Q: What surface of the target does this binder cover?

A: The target is a toxin from Deltaproteobacteria. The binder, a nanobody, covers a patch where helices, strands and loops meet, mixing aromatic and aliphatic side chains with polar and charged ones. All structures and binding effects here are predicted by computation, not measured in a laboratory.

Q: The target sequence is: MEFEWDSEKSRFNKIKHDVSFEEAIAVWENIHMEVRNLAHSEDTEKRSATMGWIGKKLYVVIWTKRKNKIRIISVRRAREREEAIFFKKVQE

The starting nanobody is: DVQLQASGGGSVQAGGSLRLSCVASQNVDSFGYMGWYRQVPGSQRERVALIFKKYATYAGSVEGRFTISRDNAKNSIYLQMNNLKPEDSAVYYCRAYLYRSYWGQGTQVTVSS

Predicted structure:
Amino acid sequence: MEFEWDSEKSRFNKIKHDVSFEEAIAVWENIHMEVRNLAHSEDTEKRSATMGWIGKKLYVVIWTKRKNKIRIISVRRAREREEAIFFKKVQE
Amino acid sequence: DVQLQASGGGSVQAGGSLRLSCVASQNVDSFGYMGWYRQVPGSQRERVALIFKKYATYAGSVEGRFTISRDNAKNSIYLQMNNLKPEDSAVYYCRAYLYRSYWGQGTQVTVSS
């Protein structure tokens, strides 16, 4: 699995949310799930959302598929309601 | 370095109970999550139960019979296993996740008919 991103957006994400896009790769390295209600697609580009663990916290990663790569667009902490959904659905 | 020590396995008749313990080398609240997994020879480890904050979740095959809990003062998590069935026989492992997975030594649970 290969990743790409805009380096300046990653730096701003680290400032704003205390997580870089490089750190966000960890989301796919453990228990994770697709979160459909949290992705918002532009007319010309589909976006996907994946929720998973970075360290001791749950995060939501917004990304899009670019040929053989995952392009990370943004990363934020999961909200409390999203944590509850994750925990309930990981059972299934 | 994280270390996990699982214990409490043993042999029991079907319908019986066992309580597994897992002691961590650091505060159990310092992890992203902890849980119990089990494995029979020739199969992959399967998730049995997870604990995260106030949430606990269980595999469907054990829901209503097993309870995961923690005791922060003892740096421990537990798995109370009630109404045990022969298909619950496996090696049980505790797991802690923080940036990577840490696994305890397995403890054998054997349930006879």

Numbering runs sequentially along each chain, not by an antibody scheme, and mutations are always in the binder. What does G32D+Y33Q+L98Q do?

A: This mutant ranks worse than the start. Originally, binder Tyr33 hydrogen-bonds to target Asn30 and rests against Asn30, Ile31 and Trp53. Binder Leu98 covers target Gly55 and Lys56, which binder Gly32 only grazes. The mutant cannot be placed reliably. Losing nonpolar surface may hurt, but the three effects cannot be separated.

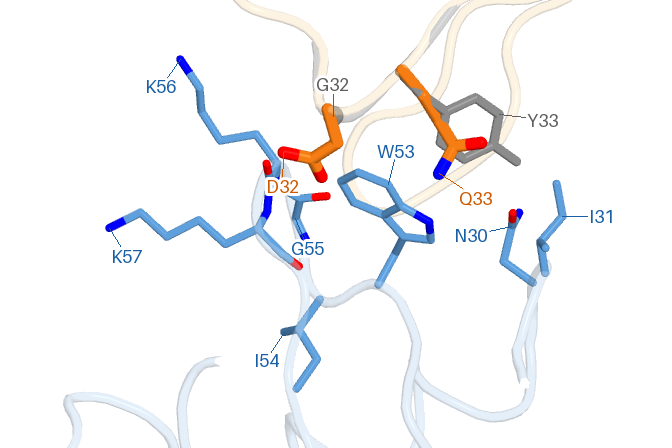
Y33Q and G32D on the earlier pose near target Asn30, Ile31 and Trp53, with old side chains gray, new ones orange and target residues blue. These views use one predicted model apiece and draw its polar contacts as dashes; some don't hold up in repeat predictions, and the text doesn't count them.

Q: What about Y55L+T57A, in CDR2?

A: The pair is expected to help and becomes the current lead. Binder Tyr55 lies against Ala84 and Phe87 of a target helix; leucine keeps both and adds Glu83. Binder Ala57 loses threonine's hydrogen bond to target Gln91 but sits against Gln91 and Phe87. Smaller nonpolar side chains may fit this helix better, though neither mutation can be credited alone.

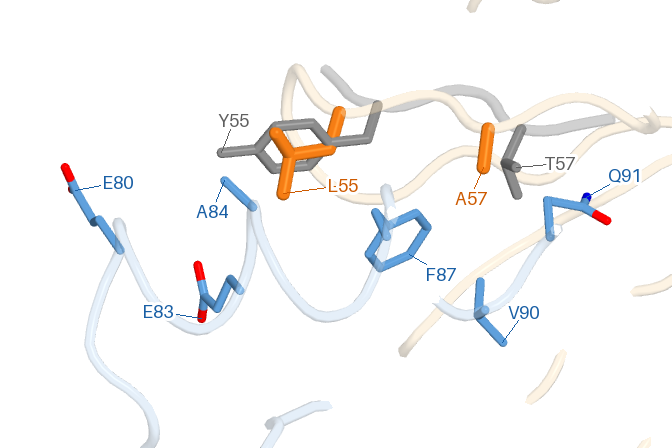
Y55L and T57A beside target Glu83, Ala84, Phe87 and Gln91.

Q: And I51V+Y58K on that lead?

A: Predicted affinity is lower. In CDR2, Ile51 brushes target Phe87, whereas valine has no lasting contact, and position 58 only skims target Gln91 either way. Binder Arg47 gains target Val90 and binder Phe52 gains target Leu58, but binder Leu55 loses target Glu83 and Ala84. The cost may come from that shift along the helix.

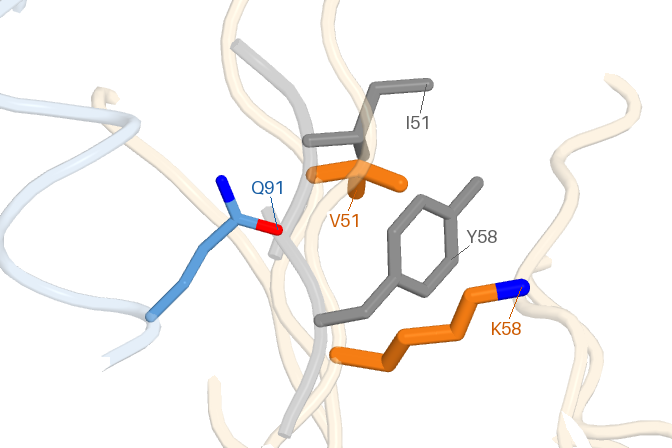
Y58K and I51V, shown with target Gln91.

Q: What does Y58A do by itself?

A: It is predicted to be neutral, so the lead stays. Tyrosine and alanine both make only glancing contact with target Gln91, suggesting the ring contributes little. Binder Phe52 reaches target Leu58, and binder Gly60 forms a backbone-to-backbone hydrogen bond with Gln91, without a net benefit.

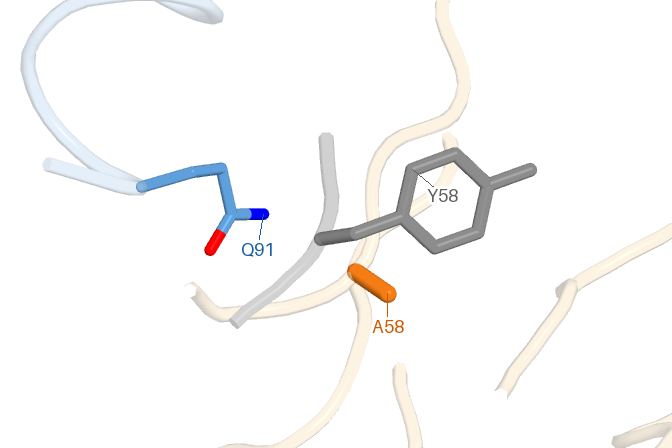
Y58A next to target Gln91.

Q: How does G32Y fare in CDR1?

A: It ranks far worse. The glycine lies at the edge of target Trp53, Gly55 and Lys56, and the mutant has no dependable binding arrangement. A bulky ring may not fit there, or the loop may need glycine's backbone freedom.

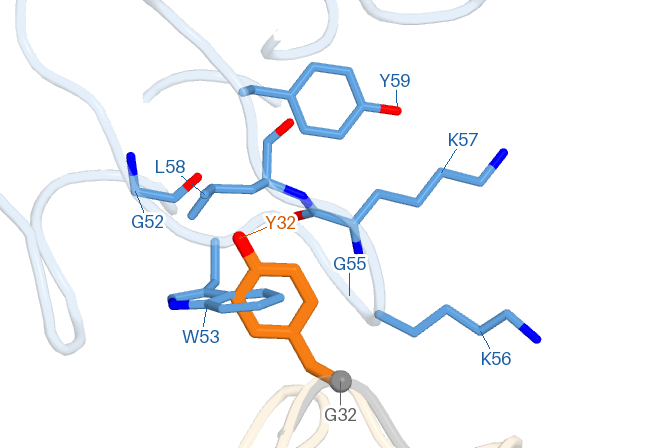
G32Y laid onto the earlier pose, near target Trp53, Gly55 and Lys56.

Q: And F52L, in CDR2?

A: That is predicted to be strongly deleterious. Binder Phe52 spans target Trp53, Glu83 and Phe87, bridging a strand and a helix. With leucine, the modelled complex is uncertain. Leucine is still hydrophobic, so this site probably calls for the reach and flat face of an aromatic ring.

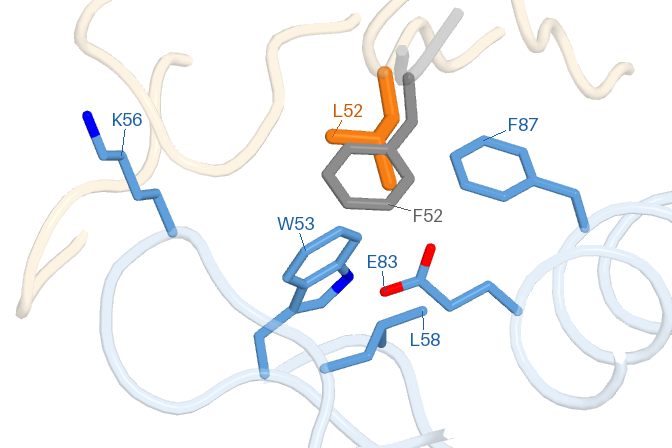
F52L among target Trp53, Leu58, Glu83 and Phe87.

Q: What happens with A57D+Y99G?

A: Predicted affinity is much lower. In the lead, binder Ala57 meets target Phe87 and Gln91, while Tyr99 in CDR3 covers target Gly55. The mutant's contacts cannot be trusted. A charge pressed against Phe87 could be costly, and glycine could loosen CDR3, but neither effect is isolated.

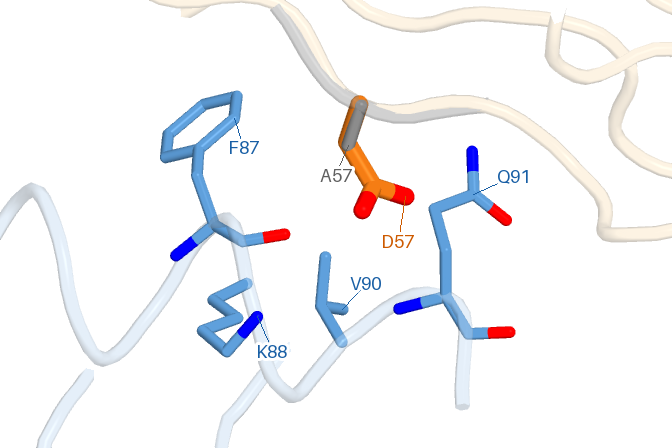
A57D laid onto the earlier pose, beside target Phe87, Val90 and Gln91.

Q: What about Y58A+Y99E+S101I?

A: This mutant ranks far better, and all three mutations pass into the current lead. Their own contacts do not explain it: binder Ala58 grazes target Val90 and Gln91, binder Glu99 gives up tyrosine's contact with target Gly55, and binder position 101 still only skims target Asn30.

Elsewhere, binder Arg95 gains a hydrogen bond to Asn30. The binder Phe52 and Gly60 contacts seen with Y58A also return. Since Y58A alone is neutral, the gain probably involves the CDR3 mutations, perhaps through repositioning that loop.

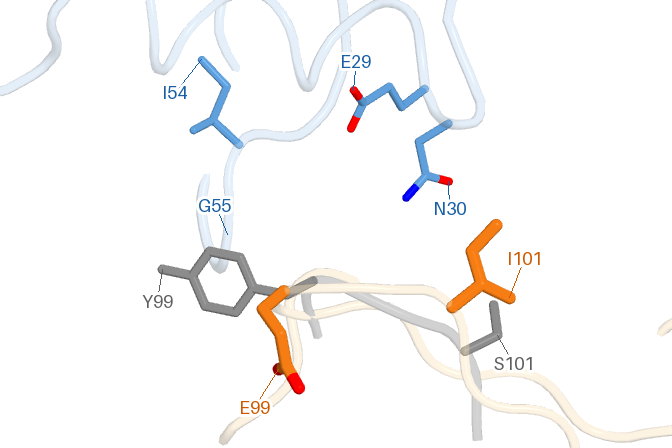
Y99E and S101I, shown with target Glu29, Asn30, Ile54 and Gly55.

Q: How does F31I+Y97F compare?

A: It is expected to hurt badly, and no convincing complex emerges. Phe31 in CDR1 hardly reaches target Lys56, whereas Tyr97 in CDR3 lies across target Asn30, Trp53 and Gly55. The tyrosine hydroxyl may matter, or Phe31 may support its own loop; the pair leaves this open.

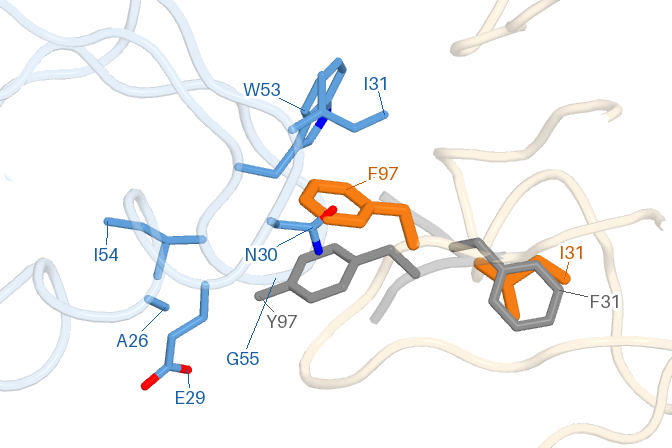
Y97F and F31I laid onto the earlier pose, with target Asn30, Trp53 and Gly55.

Q: And A59Y+Y97H?

A: This pair also ranks far worse, with no reliable placement. Histidine offers a smaller, more polar ring to target Asn30, Trp53 and Gly55. In CDR2, tyrosine adds bulk where Ala59 just brushes target Val90 and Gln91. Either mutation could be responsible.

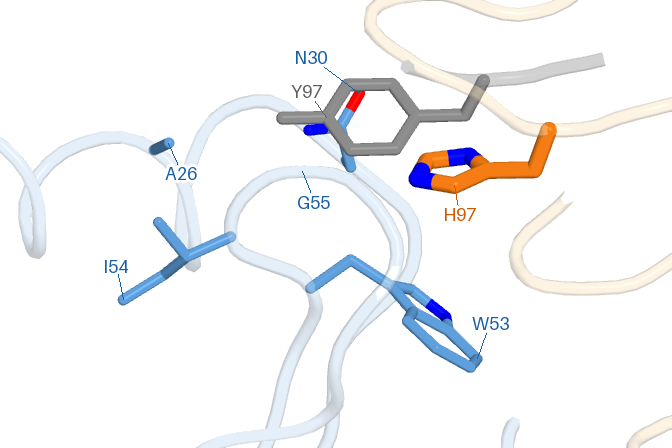
Y97H near target Asn30, Trp53 and Gly55.

Q: What does R95F do in CDR3?

A: It is predicted to be very harmful. Arginine hydrogen-bonds to target Asn30, while phenylalanine has no side-chain donor and finds no stable contact. Binder Tyr97 picks up a bond to Asn30, but binder Phe52 loses target Leu58 and Glu83. Arginine may therefore help seat the wider interface.

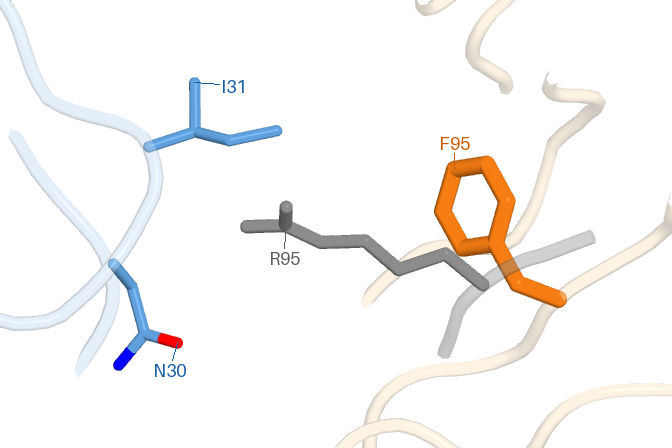
R95F beside target Asn30 and Ile31.

Q: What about F52Y?

A: Predicted affinity is higher, making this mutant the current lead. Binder Tyr52 retains the ring's contacts with target Trp53, Leu58, Glu83 and Phe87 and adds Lys57. It also hydrogen-bonds to Glu83 and the Leu58 backbone. Unlike leucine, it keeps the aromatic shape, and its hydroxyl seems to find polar partners at the rim of the site.

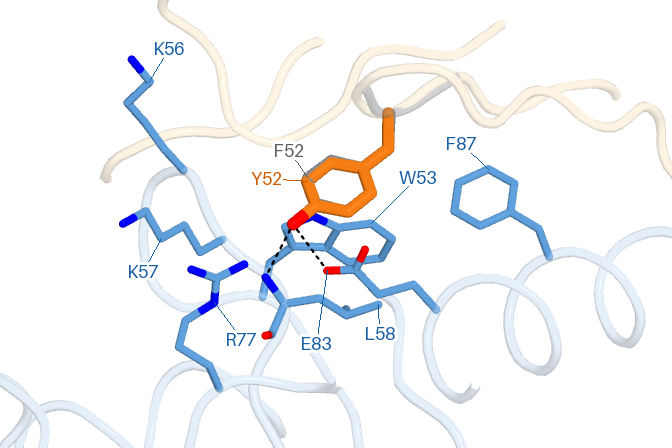
F52Y among target Trp53, Lys57, Leu58, Glu83 and Phe87.

Q: How does Y33W fare in CDR1?

A: It ranks far worse. Tryptophan still hydrogen-bonds to target Asn30 and touches Ile31 and Trp53, but no longer nestles against Asn30. Binder Ala57 loses target Val90. New hydrogen bonds, from binder Arg47 to the Val90 backbone and from the Ala57 backbone to target Gln91, do not compensate. The larger ring may disturb the fit, though the contacts hardly explain so large a drop.

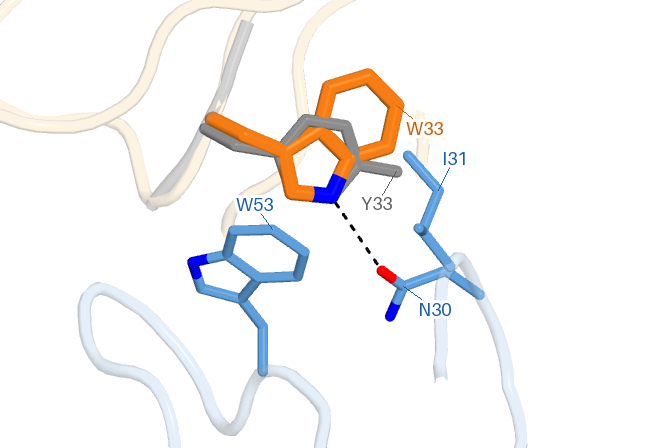
Y33W beside target Asn30, Ile31 and Trp53.

Q: And A57L?

A: Predicted affinity is far lower. In the current lead, binder Ala57 fits against target Phe87, Val90 and Gln91. Leucine keeps Phe87 and Gln91 but loses Val90 despite being larger, which suggests that a small side chain lets CDR2 sit closer to the helix.

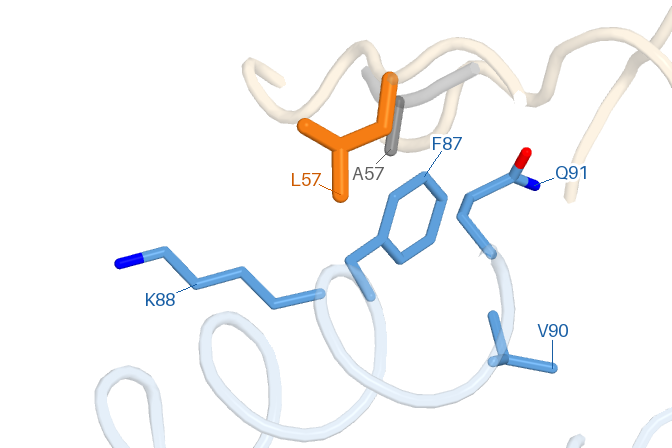
A57L beside target Phe87, Val90 and Gln91.

Q: What does L98Y do?

A: It is expected to hurt. Either side chain covers target Gly55 and Lys56, but with tyrosine the neighboring binder Tyr97 loses Gly55. The ring gains no new partner and may nudge CDR3 out of place.

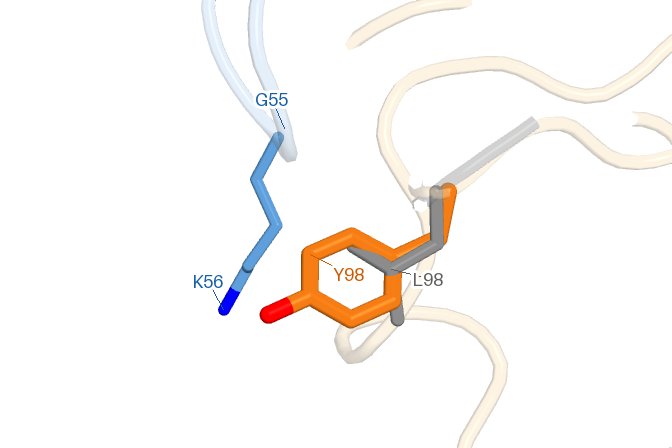
L98Y next to target Gly55 and Lys56.

Q: What about A56G, in CDR2?

A: It is predicted to be harmless but no improvement, so the lead keeps alanine. Both residues have only marginal contact with target Phe87, so the methyl group appears to matter little.

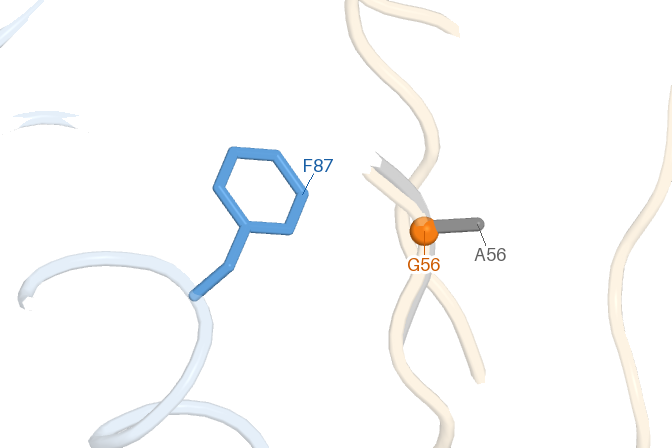
A56G, shown with target Phe87.

Q: And Y97E?

A: This is predicted to be highly deleterious, and the mutant's position on the target is unclear. Glutamate replaces the ring covering target Asn30, Trp53 and Gly55 with a flexible, charged side chain that probably suits that surface poorly. This single mutation supports a role for binder Tyr97 that the earlier pairs only suggest.

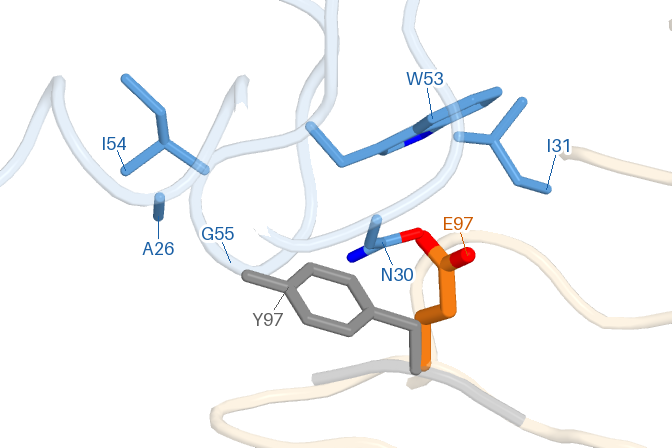
Y97E laid onto the earlier pose, near target Asn30, Trp53 and Gly55.

Q: How does Y33R compare?

A: It ranks worse. Arginine stays against target Trp53 and hydrogen-bonds to the Gly55 backbone, but abandons Asn30 and Ile31. Binder Arg47 and Leu50 also lose target Ile31, and binder Tyr52 loses its bond to target Leu58. Binder Ser30 and Tyr97 gain contacts with target Lys56, and Arg47 bonds to the target's Val90 backbone, apparently too little to offset those losses.

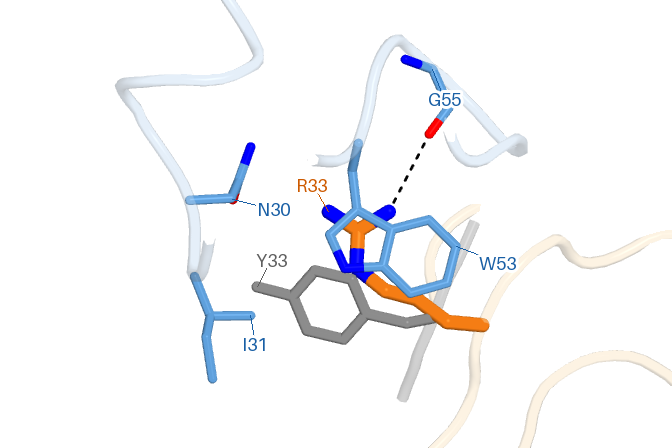
Y33R among target Asn30, Ile31, Trp53 and Gly55.

Q: Which design ranks best overall?

A: The one carrying F52Y+Y55L+T57A+Y58A+Y99E+S101I. It ranks far better than the start, and its interface is predicted with confidence.

Its sequence is: DVQLQASGGGSVQAGGSLRLSCVASQNVDSFGYMGWYRQVPGSQRERVALIYKKLAAAAGSVEGRFTISRDNAKNSIYLQMNNLKPEDSAVYYCRAYLERIYWGQGTQVTVSS

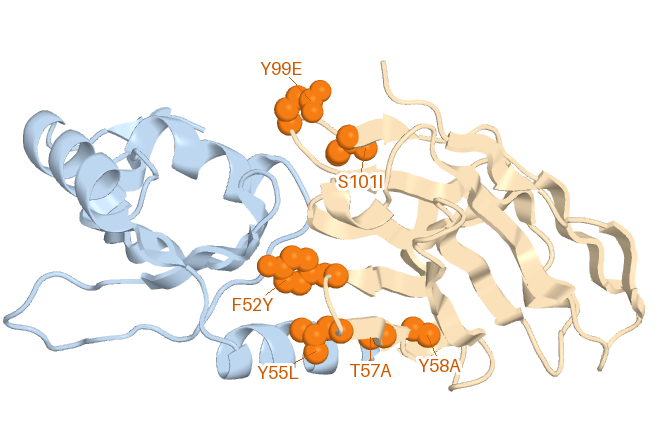
The whole final complex, with the target pale blue, the binder pale orange and side chains that differ from the start as orange spheres.

Q: What does this target want from a binder?

A: The predictions favor aromatic rings around target Trp53, with tyrosine at binder positions 33, 52 and 97. Tyr52 combines packing with hydrogen bonds to target Glu83 and Leu58, while binder Tyr33 and Arg95 both hydrogen-bond to target Asn30.

Along the helix bearing target Phe87, they favor compact nonpolar side chains, with binder Leu55 and Ala57 alongside Leu50. Binder Lys53 forms a salt bridge with target Glu83, despite lying near target Arg77, and binder Leu98 covers the target loop at Gly55 and Lys56. Binder Ala58, Glu99 and Ile101 are favored as a set, with little direct contact.

They argue against extra bulk at binder positions 32, 57 and 98, tryptophan or arginine at 33, losing the ring at 52 or 97, and trading the hydrogen-bonding arginine at 95 for a nonpolar ring.